Our target is the bacterial UPF0225 protein Tbd_0687: MKRPVEGCTCGSGRPYEACCGRYHAGEPPADAETLMRARYSAYVRGLEAYLRASWHAATRPPTLDLDSTPRPQWIGLTVVSHAPLDATHATVEFVARYKLNGRAFRLHETSRFERVNGNWLYVDGEIRE

We began with this 82-residue minibinder: QTLEEQIEALYQKMLREGASEAEIQELERLFEELRAKFLRFLAEGDEGDEEEEHPEINRMFYMLFYKRPSIRRAMEEARRQQ

Folding the sequences together gives this model.
Amino acid sequence: MKRPVEGCTCGSGRPYEACCGRYHAGEPPADAETLMRARYSAYVRGLEAYLRASWHAATRPPTLDLDSTPRPQWIGLTVVSHAPLDATHATVEFVARYKLNGRAFRLHETSRFERVNGNWLYVDGEIRE
Amino acid sequence: QTLEEQIEALYQKMLREGASEAEIQELERLFEELRAKFLRFLAEGDEGDEEEEHPEINRMFYMLFYKRPSIRRAMEEARRQQ
Repeated sequence: MKRPVEGCTCGSGRPYEACCGRYHAGEPPADAETLMRARYSAYVRGLEAYLRASWHAATRPPTLDLDSTPRPQWIGLTVVSHAPLDATHATVEFVARYKLNGRAFRLHETSRFERVNGNWLYVDGEIRE
Repeated sequence: QTLEEQIEALYQKMLREGASEAEIQELERLFEELRAKFLRFLAEGDEGDEEEEHPEINRMFYMLFYKRPSIRRAMEEARRQQ
């Protein structure tokens, strides 16, 4: 039996190394939903380089403030829908659950993704309520 | 008009037609005000595991921690064009 390792934080049910760890190690995600799950796990793990590398150049920030306080404790992800709009555009709707200073909240977002030179990239997102 | 709406409006104007240094500084001031409001809101609540549905807090959180980096980039680009 392997070590008691929970499934990947993205909620796929697979171990990290067989899931988002592949993408963090350089395997390109095949679609926007896969990229979104990998980016969520990168936020959980503080992988700034991955987040910037998977960000569309037109919207990529010069820096990320992942250590800003209060820092969220990510406690769950649910993908609501994935809408491939065409060969190079897609959206992913999800709910991310998090705690700030011990208080639990829900973030409901639709994120936009574009495929550029064969690579899916995050563009921006809109909060749904 | 909420702080988030003011920030979004100024950001969209900046993307369309650029922004003066005064407009960039106003955008920064709005972010500081938004952060202060966010921290006050968090200080009001008790710790707990029950999930709270607070559309305003979600917008503030998203703006401050996920959208602000992209807006900051746009502000830097606007300054270079001055």

Let's get our bearings at the site. The binder's second helix lay against target P70, L100 and F105. Its acidic loop ran beside the target's R97–R106 stretch, rich in basic residues, and its third helix reached across target W74 and Y98 to the A57–P62 loop. Every structure and binding outcome here came from computation, not experiment.

## Round 1: F65I and R73N

Binder F65 touched target S68, while R73 hydrogen-bonded to the target backbone at A57 and R60. Replacing both left predicted affinity about level, so the start remained our working design. I65 now met target T69, and N73 rested on target P61 and P62, perhaps offsetting the lost bonds.

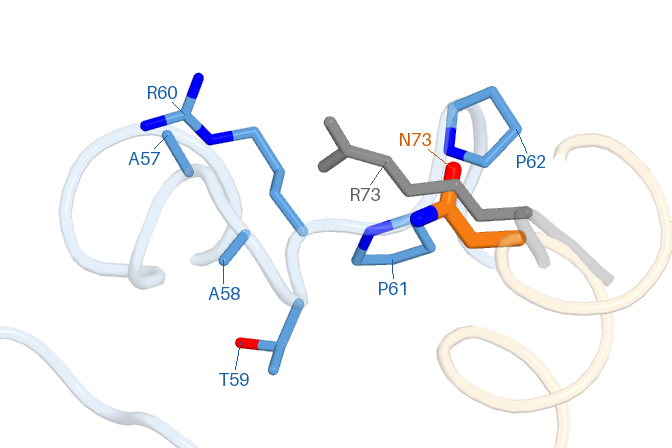
R73N beside target A57–P62, with the old side chain gray, the new one orange and target residues blue. Only one of the repeated predictions is pictured each time, with dashes for its possible hydrogen bonds; the text follows the consensus of the predictions, so the two can differ.

## Round 2: E47W

In the binder's loop, E47 leaned on target G102. Tryptophan was expected to bind about equally well. It lay against target R103, but links to target G102 and K99 disappeared, suggesting an even trade.

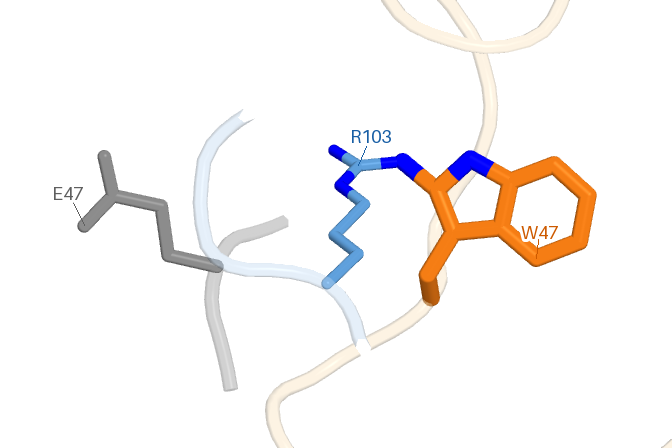
E47W near target R103, with the old binder overlaid on the new pose.

## Round 3: D46E

Next door, binder D46 only grazed target R103. Glutamate was predicted to stabilize the complex, and it entered the working design. Yet E46 also just brushed that arginine, and binder E53 lost its salt bridge to target R106. The contacts don't explain this gain.

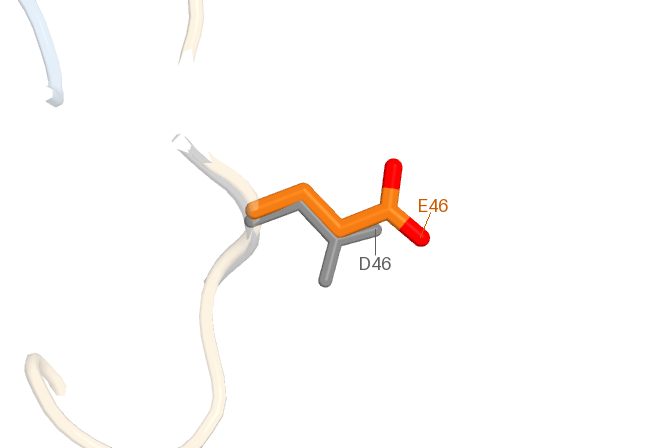
D46E, with no target residue close enough to draw.

## Round 4: R35G

Binder R35, in the second helix, hydrogen-bonded to the backbone of target T69. The glycine variant was expected to be a weaker binder. It couldn't be placed reliably, though glycine's flexibility may have loosened the helix.

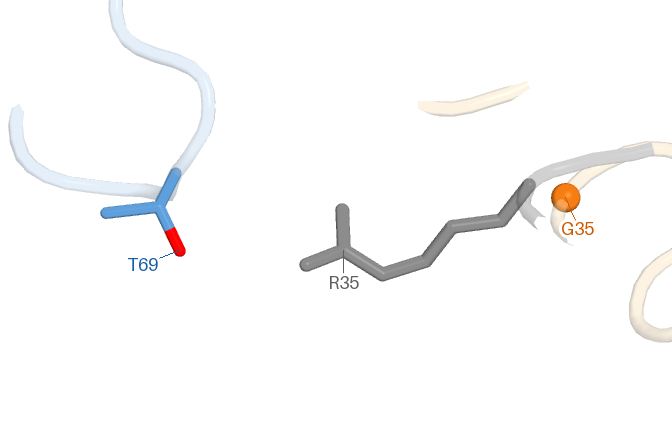
R35G beside target T69.

## Round 5: E46R and F61H

Binder E46 skimmed target R103, whereas F61, in the third helix, nestled among target P72, W74, Y98 and L100. Together, the replacements were predicted to destabilize the complex. The modelled arrangement was uncertain, and either a more polar ring or a positive charge near the target's arginine could have contributed.

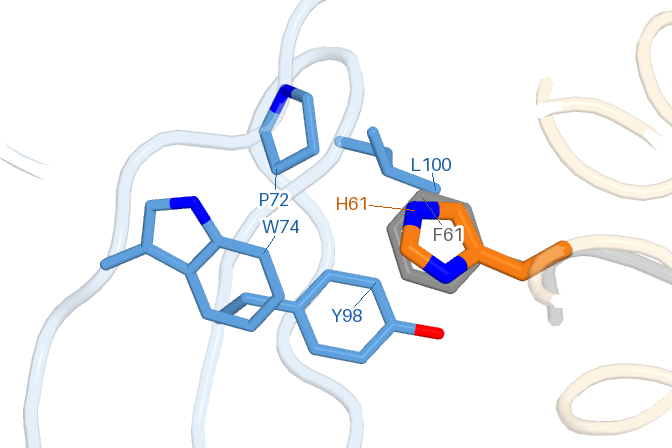
F61H among target P72, W74, Y98 and L100.

## Round 6: E46W and F61V

The same binder positions changed again, one near target R103 and one in the hydrophobic patch around target W74. This pair was expected to reduce affinity. No dependable pose emerged. Valine may have underfilled the patch, but we can't separate the two effects.

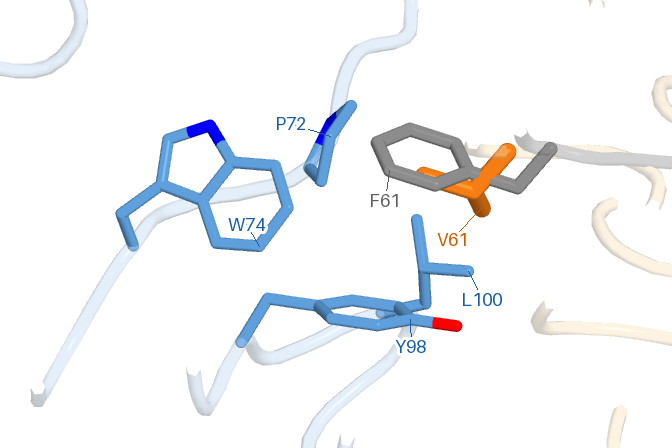
F61V among target P72, W74, Y98 and L100.

## Round 7: F38L and Y66I

In the binder's second helix, F38 touched target P70 and L100; in its third, Y66 touched target Y43 and W74. The variant was expected to be a much stronger binder, and both replacements were carried forward.

L38 kept target P70, while I66 hardly reached target E109. Elsewhere, binder L42, H54 and R59 gained packing against target P70, F105 and E129, respectively. Smaller side chains may have let the helices settle, although neither replacement can take the credit alone.

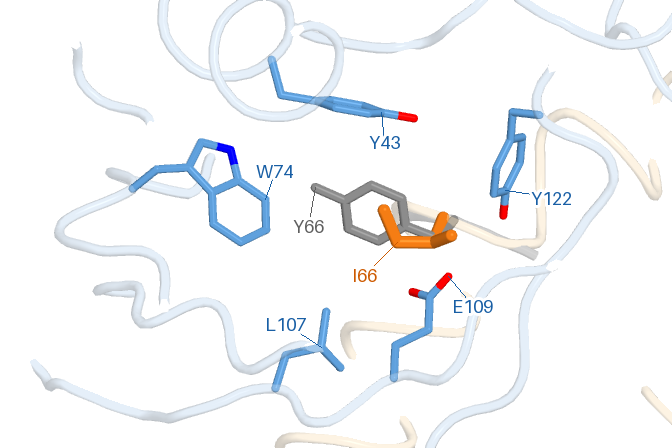
Y66I with target Y43, W74, L107, E109 and Y122.

## Round 8: F61H and Y62Q

Binder F61 occupied the hydrophobic patch, and its neighbor Y62 lay across target L107, E109 and I127, hydrogen-bonding to the backbone of G125. The replacements were predicted to destabilize the complex severely. H61 lost target L100, and Q62 retained only target I127, so the pair probably gave up too much nonpolar packing.

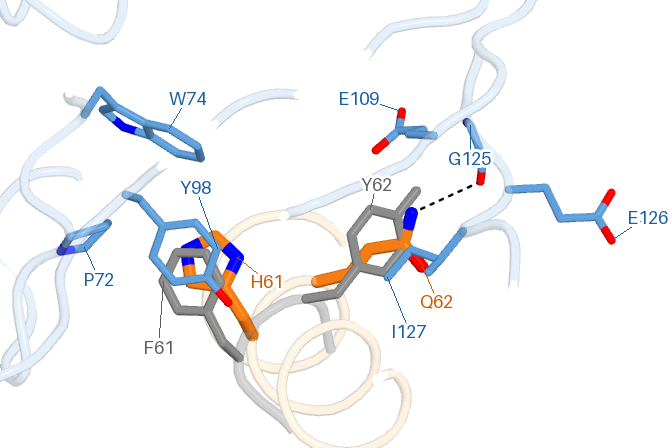
F61H and Y62Q with target P72, W74, Y98, E109 and G125–I127.

## Round 9: E52D

Binder loop residue E52 made a salt bridge with target R103, paired backbones with A104 and touched F105. Aspartate was expected to reduce affinity. Those contacts survived, but binder L42 lost its backbone hydrogen bond to target R103. Perhaps the shorter acid pulled that arginine out of position.

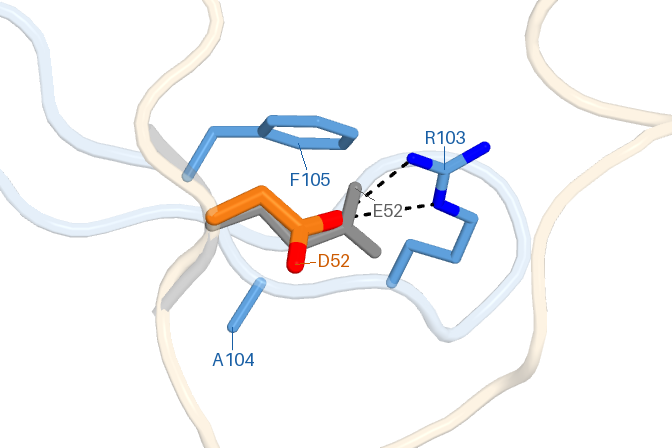
E52D beside target R103, A104 and F105.

## Round 10: F61Y

Here just a hydroxyl was added to binder F61, the ring against target P72, W74, Y98 and L100. The result was expected to be a far weaker binder. Y61 lost target W74, suggesting that accommodating the polar group shifted the ring.

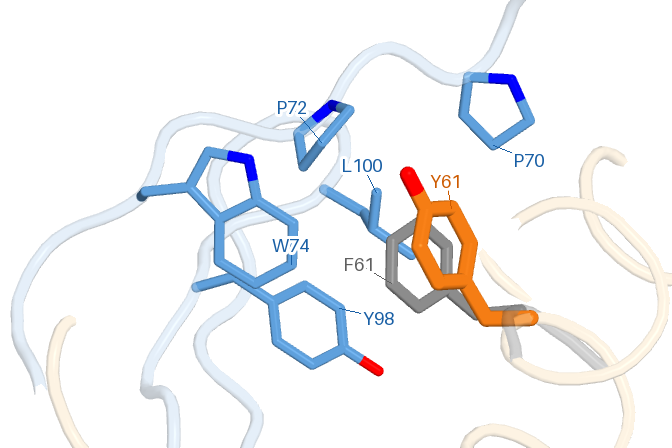
F61Y among target P70, P72, W74, Y98 and L100.

## Round 11: E47Q and R59N

Binder E47 touched target G102, and R59, in the third helix, formed a salt bridge with target E129. Predicted affinity hardly moved. Q47 kept its contact, while N59 gave up the bridge and merely skirted target I127, so that charge pair probably contributed little.

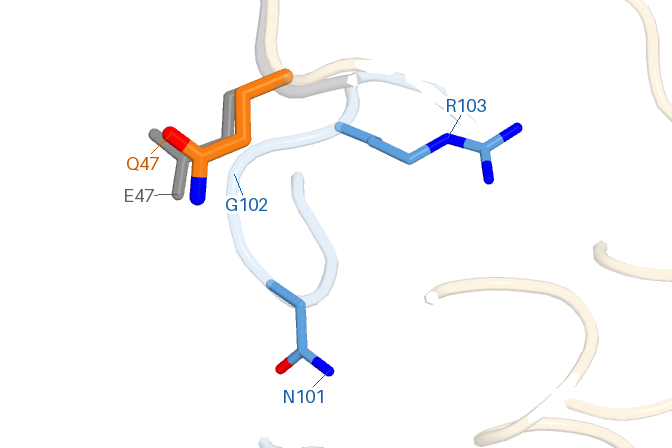
E47Q beside target N101, G102 and R103.

## Round 12: F61H

Now histidine alone replaced binder F61 in the hydrophobic patch. It was predicted to destabilize the complex greatly. Like tyrosine, it kept target P72, Y98 and L100 but lost W74. Being aromatic was apparently not enough when the ring was also polar.

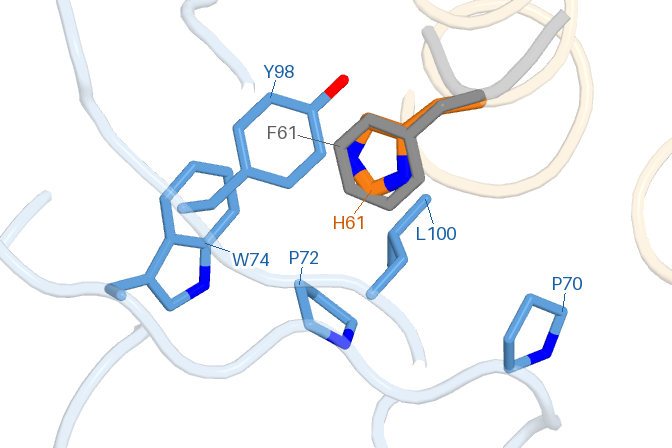
F61H among target P70, P72, W74, Y98 and L100.

## Round 13: R59M

Binder R59, the partner of target E129, became methionine. The complex was predicted to be about as stable as before. M59 made only glancing contact with target I127, again suggesting a dispensable salt bridge.

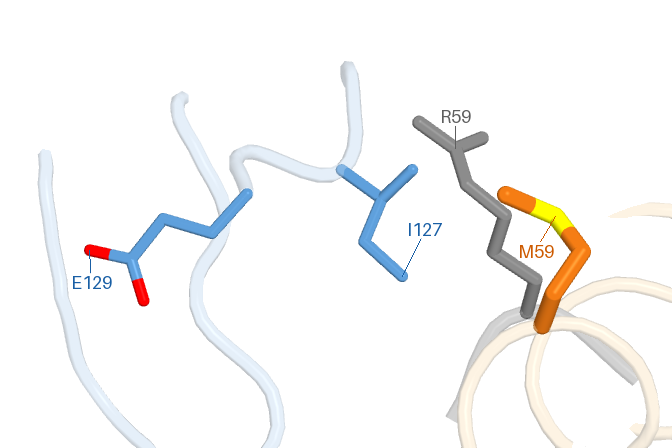
R59M near target I127 and E129.

## Round 14: L38H and R73M

Binder L38 rested on target P70, while R73 hydrogen-bonded to the target backbone at A57, A58 and R60. Changing both was expected to reduce affinity. H38 scarcely reached target L100, and M73 lay along target T59–P62 without those bonds. Either loss might have been responsible.

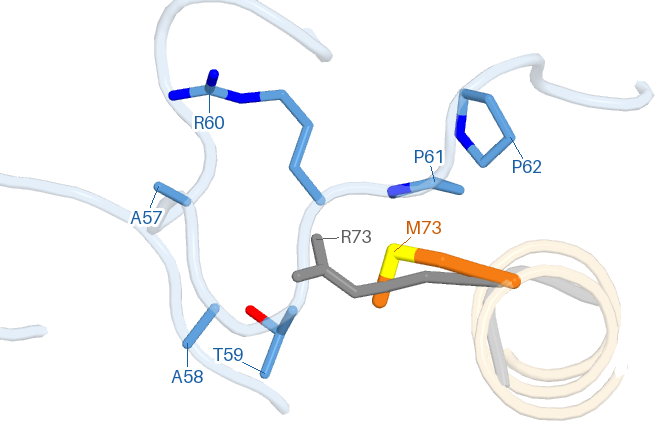
R73M beside target A57–P62.

## Round 15: R35A

By now, binder R35 hydrogen-bonded to target S68 and T69. With alanine, expected affinity was essentially unchanged. A35 held no lasting contact, so glycine's earlier penalty may have reflected its poor helix-forming tendency, although the working design had changed in between.

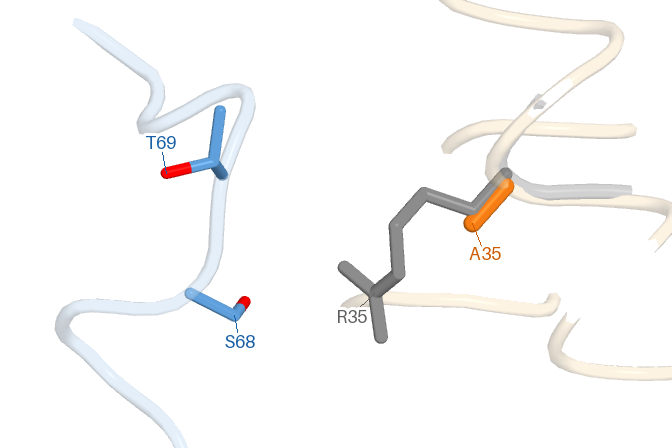
R35A near target S68 and T69.

## Round 16: F41I

Binder F41, in the second helix, hydrogen-bonded to target R103 through its own backbone. Isoleucine was predicted to leave stability much the same. The bond persisted, presumably because it didn't need the ring.

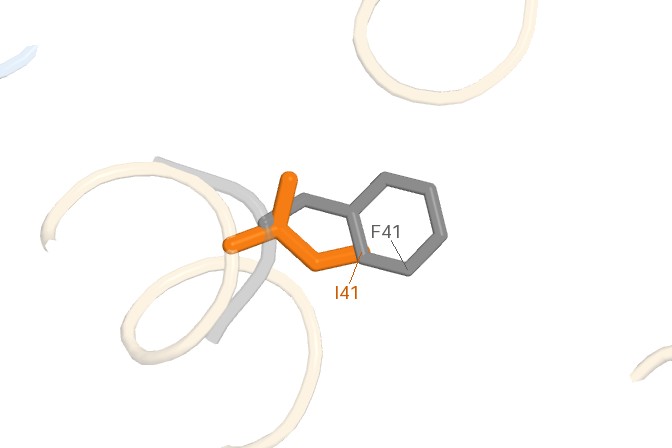
F41I, with no target residue near enough to show.

## Round 17: R72E

In the binder's third helix, R72 formed a salt bridge with target D65. Reversing its charge was expected to enhance affinity, and E72 joined the working design. It only brushed target P62, but binder L38 gained target L100, while binder E52 and E53 added a backbone hydrogen bond and packing, respectively, with target R106. Releasing the bridge may have allowed a better fit elsewhere.

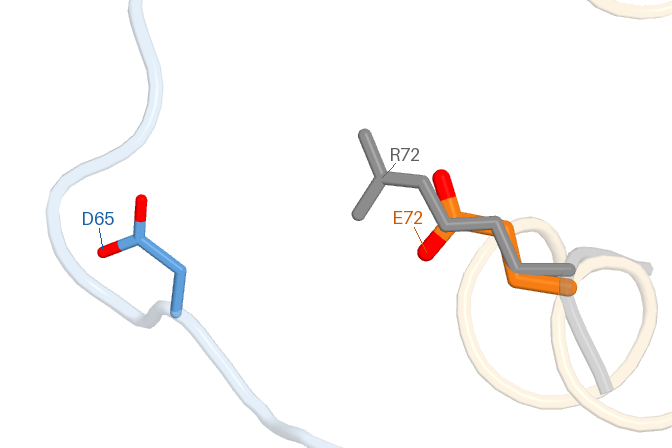
R72E near target D65.

## Round 18: E52F

Binder E52 now paired backbones with target A104 and R106, besides bridging to R103. Phenylalanine was predicted to destabilize the complex sharply. F52 made scant contact with target A104 and F105, and binder F41 and L42 both lost their bonds to target R103. The glutamate probably organized that whole network.

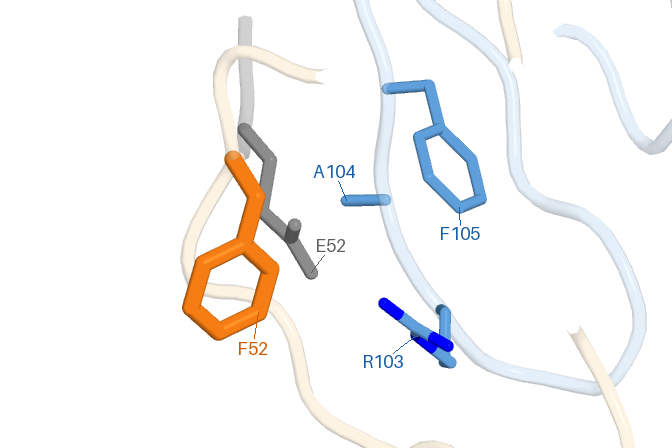
E52F beside target R103, A104 and F105.

## Round 19: S70R

Binder S70, in the third helix, hydrogen-bonded to the backbone of target T59. The arginine variant was expected to be a weaker binder. R70 gained a salt bridge to target D124 but lost that hydrogen bond, and the binder's loop lost contacts with target R106. The extra bulk may have displaced the binder.

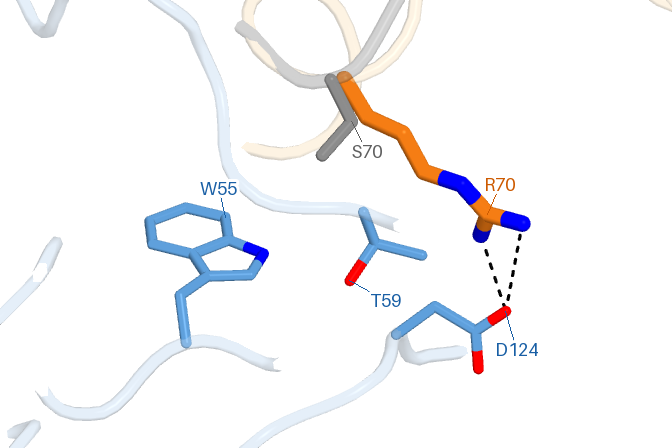
S70R with target W55, T59 and D124.

## What the predictions favor

The best design overall carried F38L, D46E, Y66I and R72E, and was expected to be a far stronger binder than the start: QTLEEQIEALYQKMLREGASEAEIQELERLFEELRAKLLRFLAEGEEGDEEEEHPEINRMFYMLFIKRPSIERAMEEARRQQ

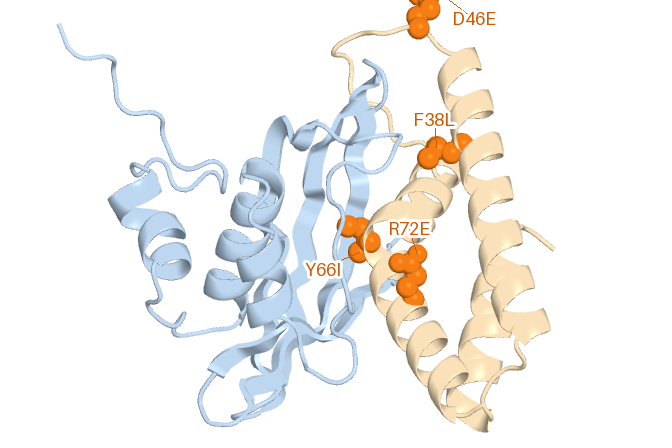
The final complex, with the target pale blue, the binder pale orange and side chains that differ from the start as orange spheres.

So what does this target want? The predictions favor phenylalanine at binder position 61, against target P72, W74, Y98 and L100, and glutamate at binder position 52, beside target R103–R106. They favor a small hydrogen-bonding serine at binder position 70. Keeping binder Y62 and R73, both bonded to the target backbone, also looks sensible, though that evidence came from paired replacements.

Elsewhere on the binder, they favor the smaller hydrophobic pair L38 and I66, and glutamates at 46 and 72, while positions 41, 47 and 59 tolerated the changes tried. They argue against polar rings at 61, a shorter acid or an aromatic at 52, glycine at 35 and arginine at 70, even though that arginine offered a new salt bridge.